# Side-chain edits in a minibinder against a MarR family regulator

The target is a MarR family transcriptional regulator from Bacteroidia, possibly a single domain of it. The binder is an 83-residue helical protein.

Target sequence: MHTTEILIQLRQIMRSINHESKRIEKDYGVSIPQVLCLKYLKESPQFQTSQNDLRLFLKLTSSTMNGIIERLEKKGLIARLPKMGDKRKVMLSLTSKGDKLISSLPPLLEDRLARNLENLDQEKITEIKSNLDFLSKLMG

Starting binder: HPSPEEKFIKDKIQFVYQFFLYMSELRLLKREYKQTGDPKVLKKIIEDLRDLIELIADFAAKYGGKDKAAIEAAEAQIVEFLQ

Predicted structure:
């Protein structure tokens, strides 16, 4: 029953990700999407990016992203840069407080998953499909 | 280019990922609302729940017959959150 064992392992992985998320939220007072925003800013040139870039990276709605940004700003973890001309373009910067928070965190599985979704290639998809096909044949 | 099966796997990974992001934000908001009673926080909870429900509905429209278990698991977690 390899398919059953794989489904159990997937369920265990999902529980582990959820448990890690709850621990970070409790210990550091930030949500995972907030952490991912801070990490994205840390990796951006001059620690700055647009709010739209963050939204596209996380694939969340504009409403949810606005709330996340507002809360990060209230905590002093990011800052809105002064608008110079086009008010529709919101630029955000990582603060030193935000940088210190990221430096205190362990690597997150959710961060690795987000990057893999953006960069999922044919070789990885083929590997997953091959493993699923193999298990299906064993069950037949 | 990708097969229907490859597209399903990618869409499911993205669905699970986005679902966890929404739940993480919602849990933090719930804790803050319990501590402050701030109606603005409650409003954000309601807005994020609507977006999460739309995410689930969109995935169910594409894959509800193929992956009913994922829909049921997501719904059960929302029910637990509301308690």

The target's site combines nonpolar residues such as M14, P33, L36 and L117 with polar ones such as E25, S31, T64 and R71. The binder's first helix lies across it, supported by the second. All structures and binding changes here come from computation, not laboratory measurement. Each trial edits the template, meaning the best binder so far, which stays in place unless a variant surpasses it.

## 1. R31->E and E32->Q

Relative to the template, R31->E with E32->Q weakens the predicted interaction. In the first helix, R31 gives up its hydrogen bond to the backbone of target E25, and a salt bridge from position 32 to target R71 fades to a glancing contact. Either loss could be responsible.

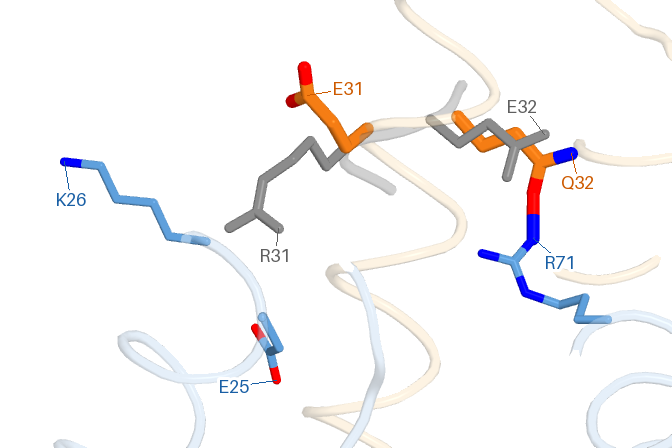
R31->E and E32->Q near target E25, K26 and R71, with old side chains gray, new ones orange and target residues blue. The close-ups each come from a single predicted structure, whose polar contacts are dashed; the text goes by what most predictions agree on, which may be fewer bonds.

## 2. Y17->G and S24->A

Y17->G with S24->A is likely a major setback. Y17 normally rests against target L36, L113, A114 and L117, while S24 hydrogen-bonds to target E25 and the I32 backbone. The variant, lacking both ring and hydroxyl, cannot be placed reliably. Glycine may also destabilize the helix.

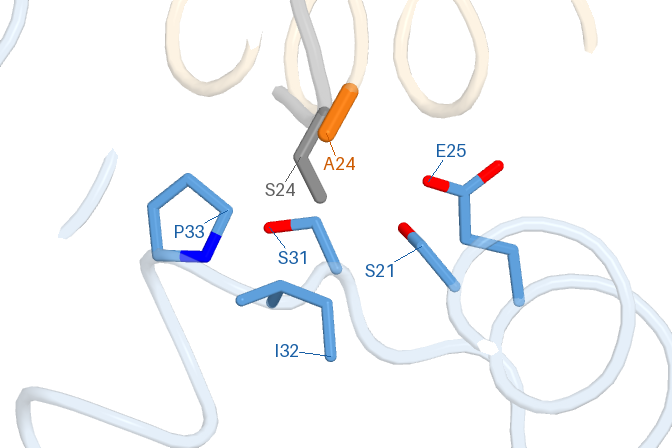
S24->A near target S21, E25 and I32.

## 3. V16->Y and Q18->W

If V16->Y and Q18->W are introduced, binding is expected to weaken. Position 16 still meets target M14, and position 18 still bonds to the target's K59 backbone. However, the binder shifts, perhaps to accommodate the rings, and its E32 loses the salt bridge to target R71.

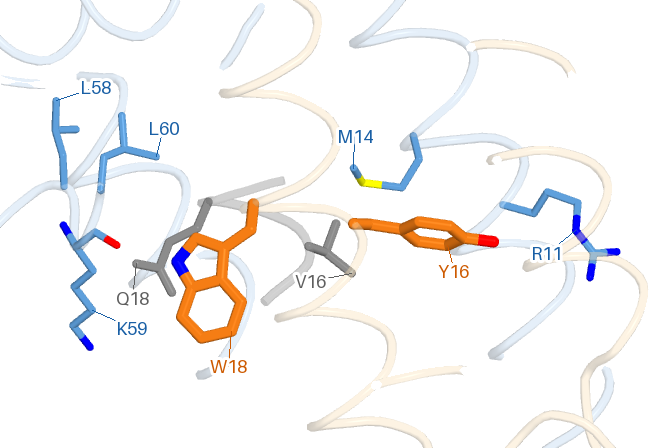
V16->Y and Q18->W near target M14 and K59.

## 4. Q14->I and L28->E

Consider Q14->I with L28->E, which leaves predicted binding about the same. Position 14 loosens its contact with target K59. Position 28 trades packing against the target's G29–S31 loop for salt bridges to R71 and K75 and a hydrogen bond to Q34. Gains and losses may cancel, and the template stands.

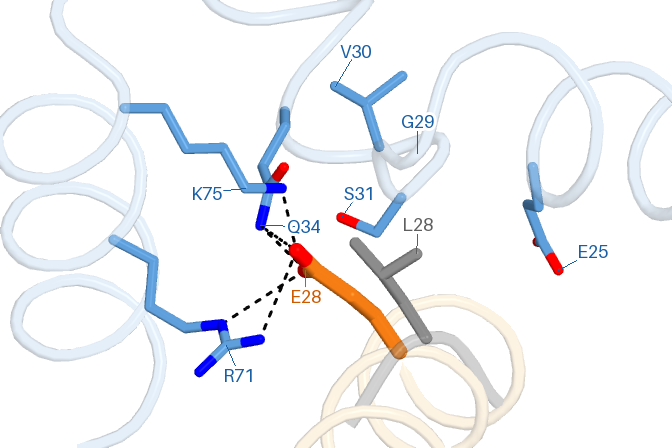
L28->E near target G29–S31, Q34, R71 and K75.

## 5. Q14->D and R27->E

Q14->D with R27->E makes the modelled interaction much weaker, and no dependable pose emerges. In the template, Q14 touches target K59 and R27 pairs with target E25. Reversing the latter charge puts two acids together, a plausible cause, though the aspartate may contribute.

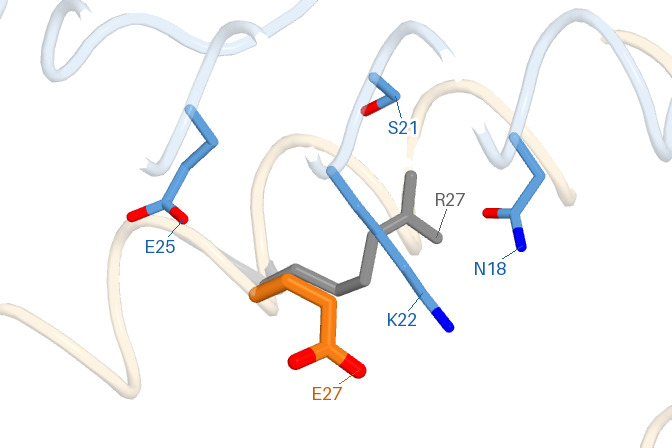
R27->E near target K22 and E25.

## 6. E5->A and E32->N

E5->A with E32->N is likely a severe setback, leaving the binder's placement uncertain. The edits remove acids that meet target K129 and R71, respectively. Weaker attraction to these basic residues may matter, but the contacts hardly explain so large a decline.

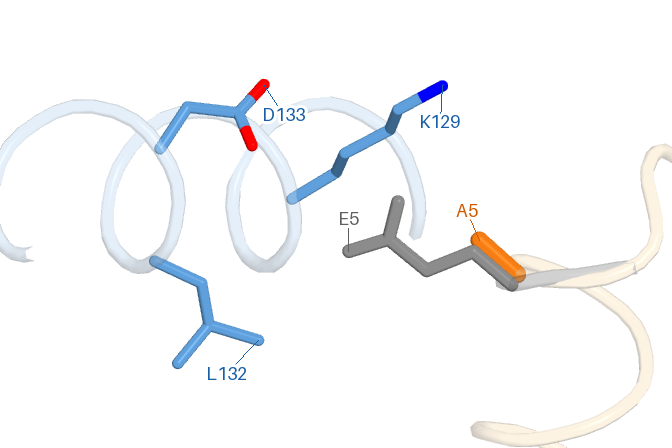
E5->A near target K129, L132 and D133, with the variant laid onto the earlier design's pose.

## 7. L29->F

With L29->F, binding is predicted to weaken sharply. Both side chains lie against target R71, but binder E25 now loses its salt bridge to that arginine. The ring may crowd this polar patch, although the size of the effect is unexplained.

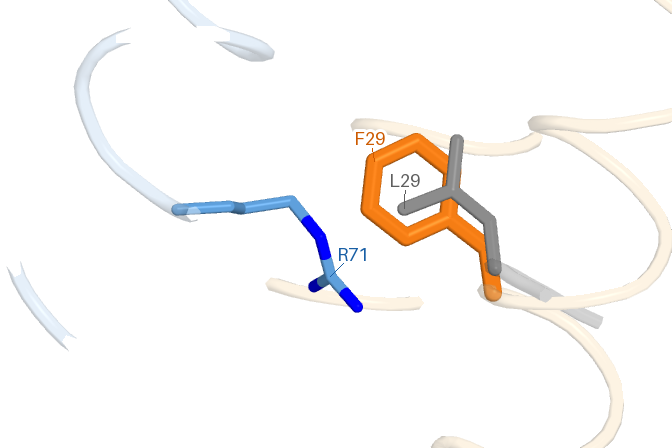
L29->F beside target R71.

## 8. K44->L

Consider K44->L, which improves predicted binding and enters the template. In the second helix, lysine contacts target G67 and pairs with E70, whereas leucine only grazes G67 and R71. Binder K12 also gains contact with target L7. Removing a positive charge near target R71 may outweigh the lost salt bridge.

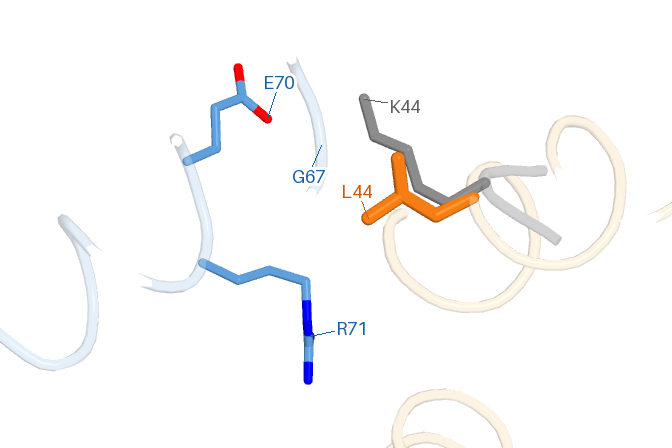
K44->L near target G67, E70 and R71.

## 9. Y22->F and E25->D

Against the new template, Y22->F with E25->D makes the predicted interaction far weaker. Phenylalanine preserves the packing against target L60 and T64. The shorter acid pairs with target R71 but surrenders hydrogen bonds to S31 and Q34. Neither edit can be blamed individually.

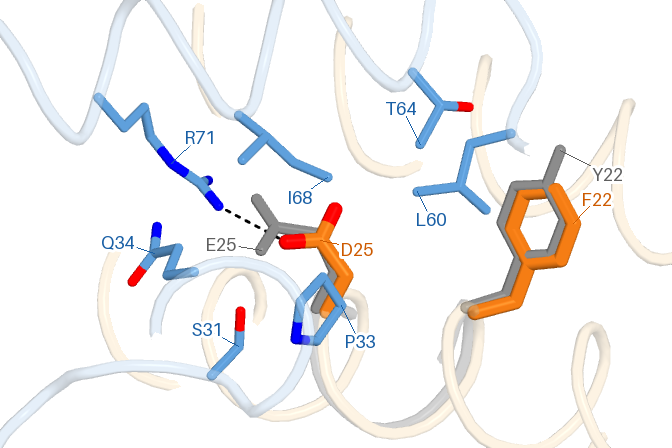
Y22->F and E25->D near target S31, Q34, L60, T64 and R71.

## 10. R27->K

R27->K is likely a large step backward. Arginine hydrogen-bonds to target N18 and S21 and forms a salt bridge with target E25, while lysine only brushes this patch. Since the charge is unchanged, the reach and multiple donors of the guanidinium group appear important.

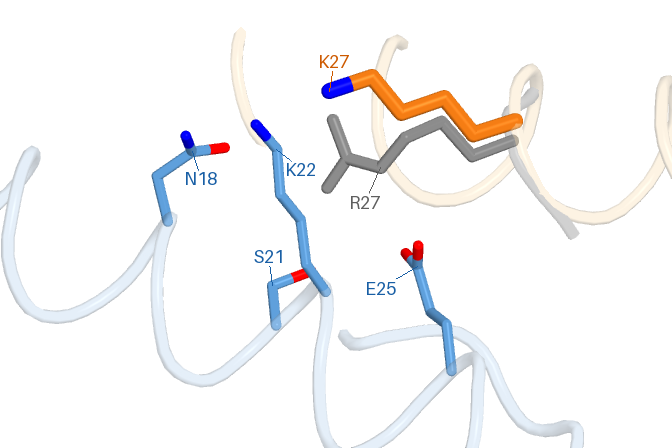
R27->K near target N18, S21, K22 and E25.

## 11. L21->I and E47->L

If L21->I and E47->L are introduced, binding is expected to deteriorate markedly. Isoleucine keeps leucine's contacts with target P33 and L60 but misses L58, while position 47 loses a faint contact with target S63. Branching near the backbone may fit poorly at 21, though that edit is not isolated.

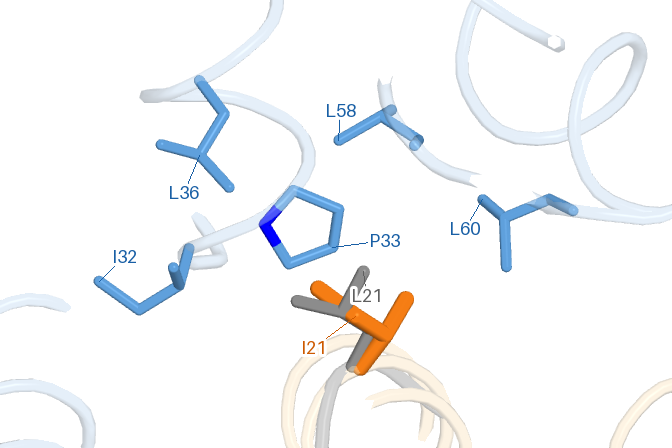
L21->I near target P33, L58 and L60.

## 12. L21->F

Consider L21->F, which greatly worsens predicted binding. The ring retains target P33 and L58 and reaches L36, but loses L60. This pocket apparently depends more on shape than on added nonpolar bulk.

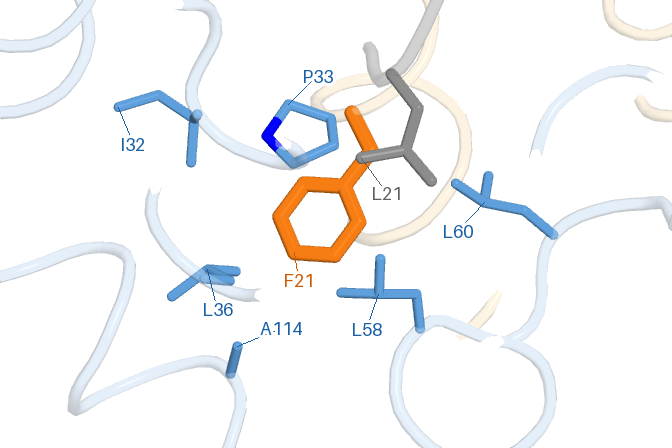
L21->F near target P33, L36, L58 and L60.

## 13. S24->N and D48->H

S24->N with D48->H leaves the modelled interaction much weaker, with no trustworthy pose. Serine fits against target I32 and bonds to its backbone and to target E25, while D48 bonds to target T64. Larger replacements may disrupt either arrangement.

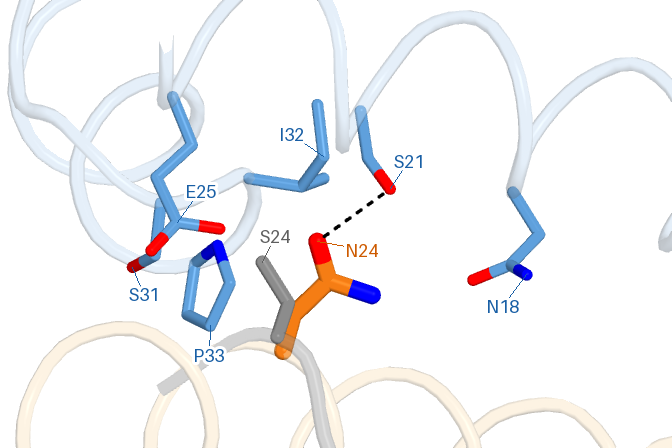
S24->N near target E25, S31 and I32.

## 14. K10->M and Y22->L

K10->M with Y22->L is likely a setback. Neither residue at position 10 makes lasting target contact. Leucine at 22 still touches target L60 but no longer T64, suggesting that a ring spans this surface better.

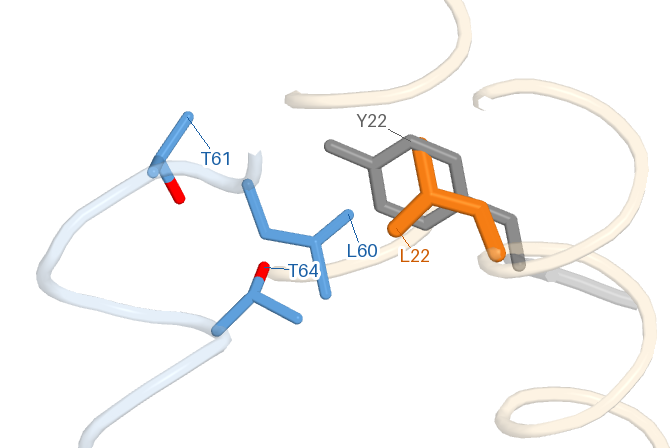
Y22->L near target L60, T61 and T64.

## 15. L21->Q and Q77->Y

Once L21->Q and Q77->Y are introduced, binding is predicted to improve, and both join the template. Glutamine keeps target P33, L58 and L60, adds L36, and hydrogen-bonds to the L58 backbone, so its amide finds a partner in a mostly nonpolar pocket. In the third helix, tyrosine reaches target N18, where Q77 had no steady contact. Either edit may supply the gain.

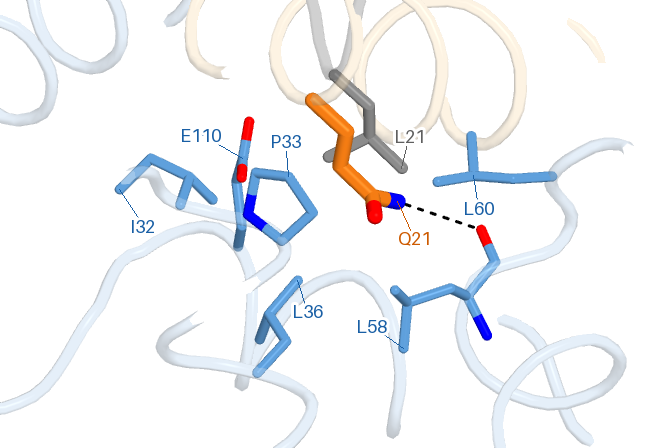
L21->Q near target P33, L36, L58 and L60.

## 16. E6->Y and K10->S

Consider E6->Y with K10->S, which worsens predicted binding. Position 6 leaves target Q122 and I125 and merely skims M1. Serine scarcely reaches target L120, against which lysine lies in the current template. Together they seem to loosen the start of the first helix.

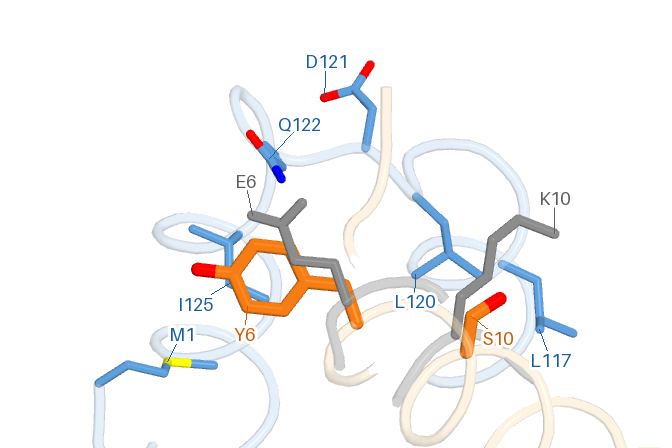
E6->Y and K10->S near target M1, L120, Q122 and I125.

## 17. Q21->R and D48->Q

Relative to the template, Q21->R with D48->Q weakens the predicted interaction greatly. Arginine keeps the bond to the target's L58 backbone and pairs with E110, but stops packing against L58 and L60. Position 48 loses its charge and its hydrogen bond to target T64. The new salt bridge apparently cannot compensate.

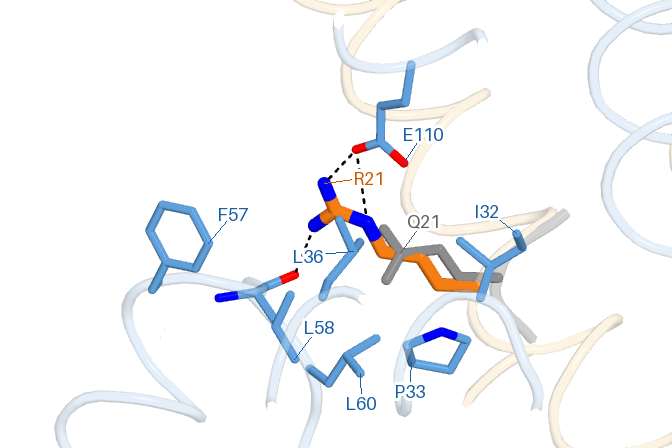
Q21->R near target L58, L60 and E110.

## 18. K10->I and L44->H

K10->I with L44->H is likely a change for the worse. Position 10 switches from target L120 to L135, and binder I13 loses target I128. Histidine, like leucine, sits only loosely by target R71. These contacts do not identify a clear cause.

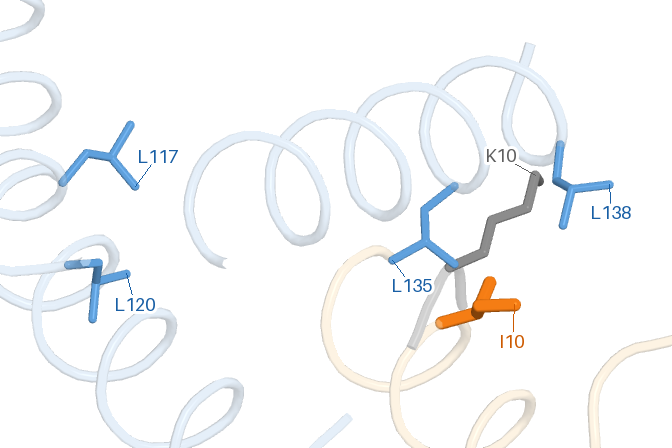
K10->I near target L120 and L135.

## 19. E25->D and D48->E

If E25->D and D48->E are introduced, binding is expected to improve, and both are kept. D25 retains the hydrogen bond to target S31, loses that to Q34, and gains P33 packing and a salt bridge to R71. The longer E48 gives up its hydrogen bond to target T64 but also pairs with R71. Since E25->D fared poorly alongside Y22->F, its value may depend on the surrounding residues.

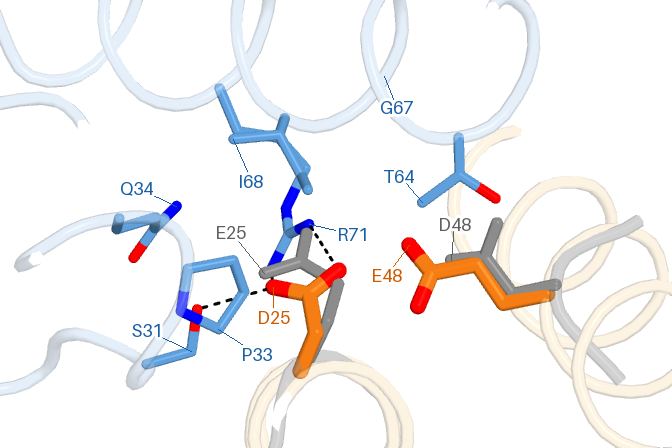
E25->D and D48->E near target S31, P33, T64 and R71.

## What the target wants from a binder

The best design carries L21->Q, E25->D, K44->L, D48->E and Q77->Y, and its predicted binding is far better than at the start.

Final binder: HPSPEEKFIKDKIQFVYQFFQYMSDLRLLKREYKQTGDPKVLKLIIEELRDLIELIADFAAKYGGKDKAAIEAAEAYIVEFLQ

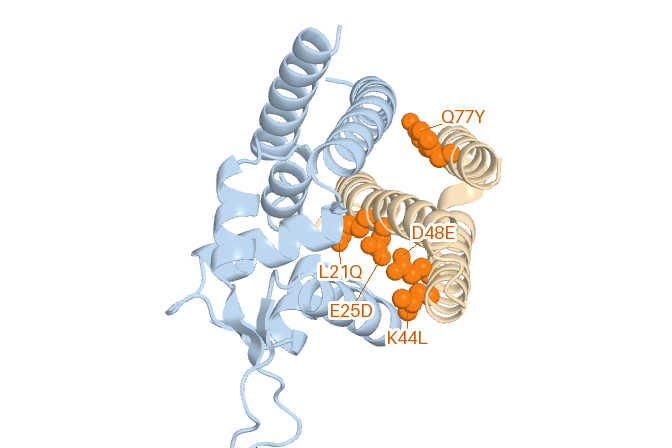
The final complex, with the target pale blue, the binder pale orange and side chains that differ from the start as orange spheres.

The predictions favor a first helix that covers the target's nonpolar surface with I13, V16, Y17, F20 and Y22. Binder position 21 suits glutamine, which fits among target P33, L58 and L60 while bonding to the backbone. Position 24 appears to suit a small hydrogen-bonding residue, and position 27 calls for arginine facing target N18, S21 and E25. Around target R71, the favored arrangement is acids at binder positions 25, 32 and 48, with leucines at 29 and 44. Binder Y77 adds a contact with target N18.

The clearest edits to avoid, each tested alone, are phenylalanine at 21 or 29 and lysine at 27. Paired edits also caution against stripping Y17, enlarging positions 16, 18 or 24, and neutralizing E32. Throughout, the models suggest that an extra salt bridge or a larger side chain helps only if the surrounding fit survives.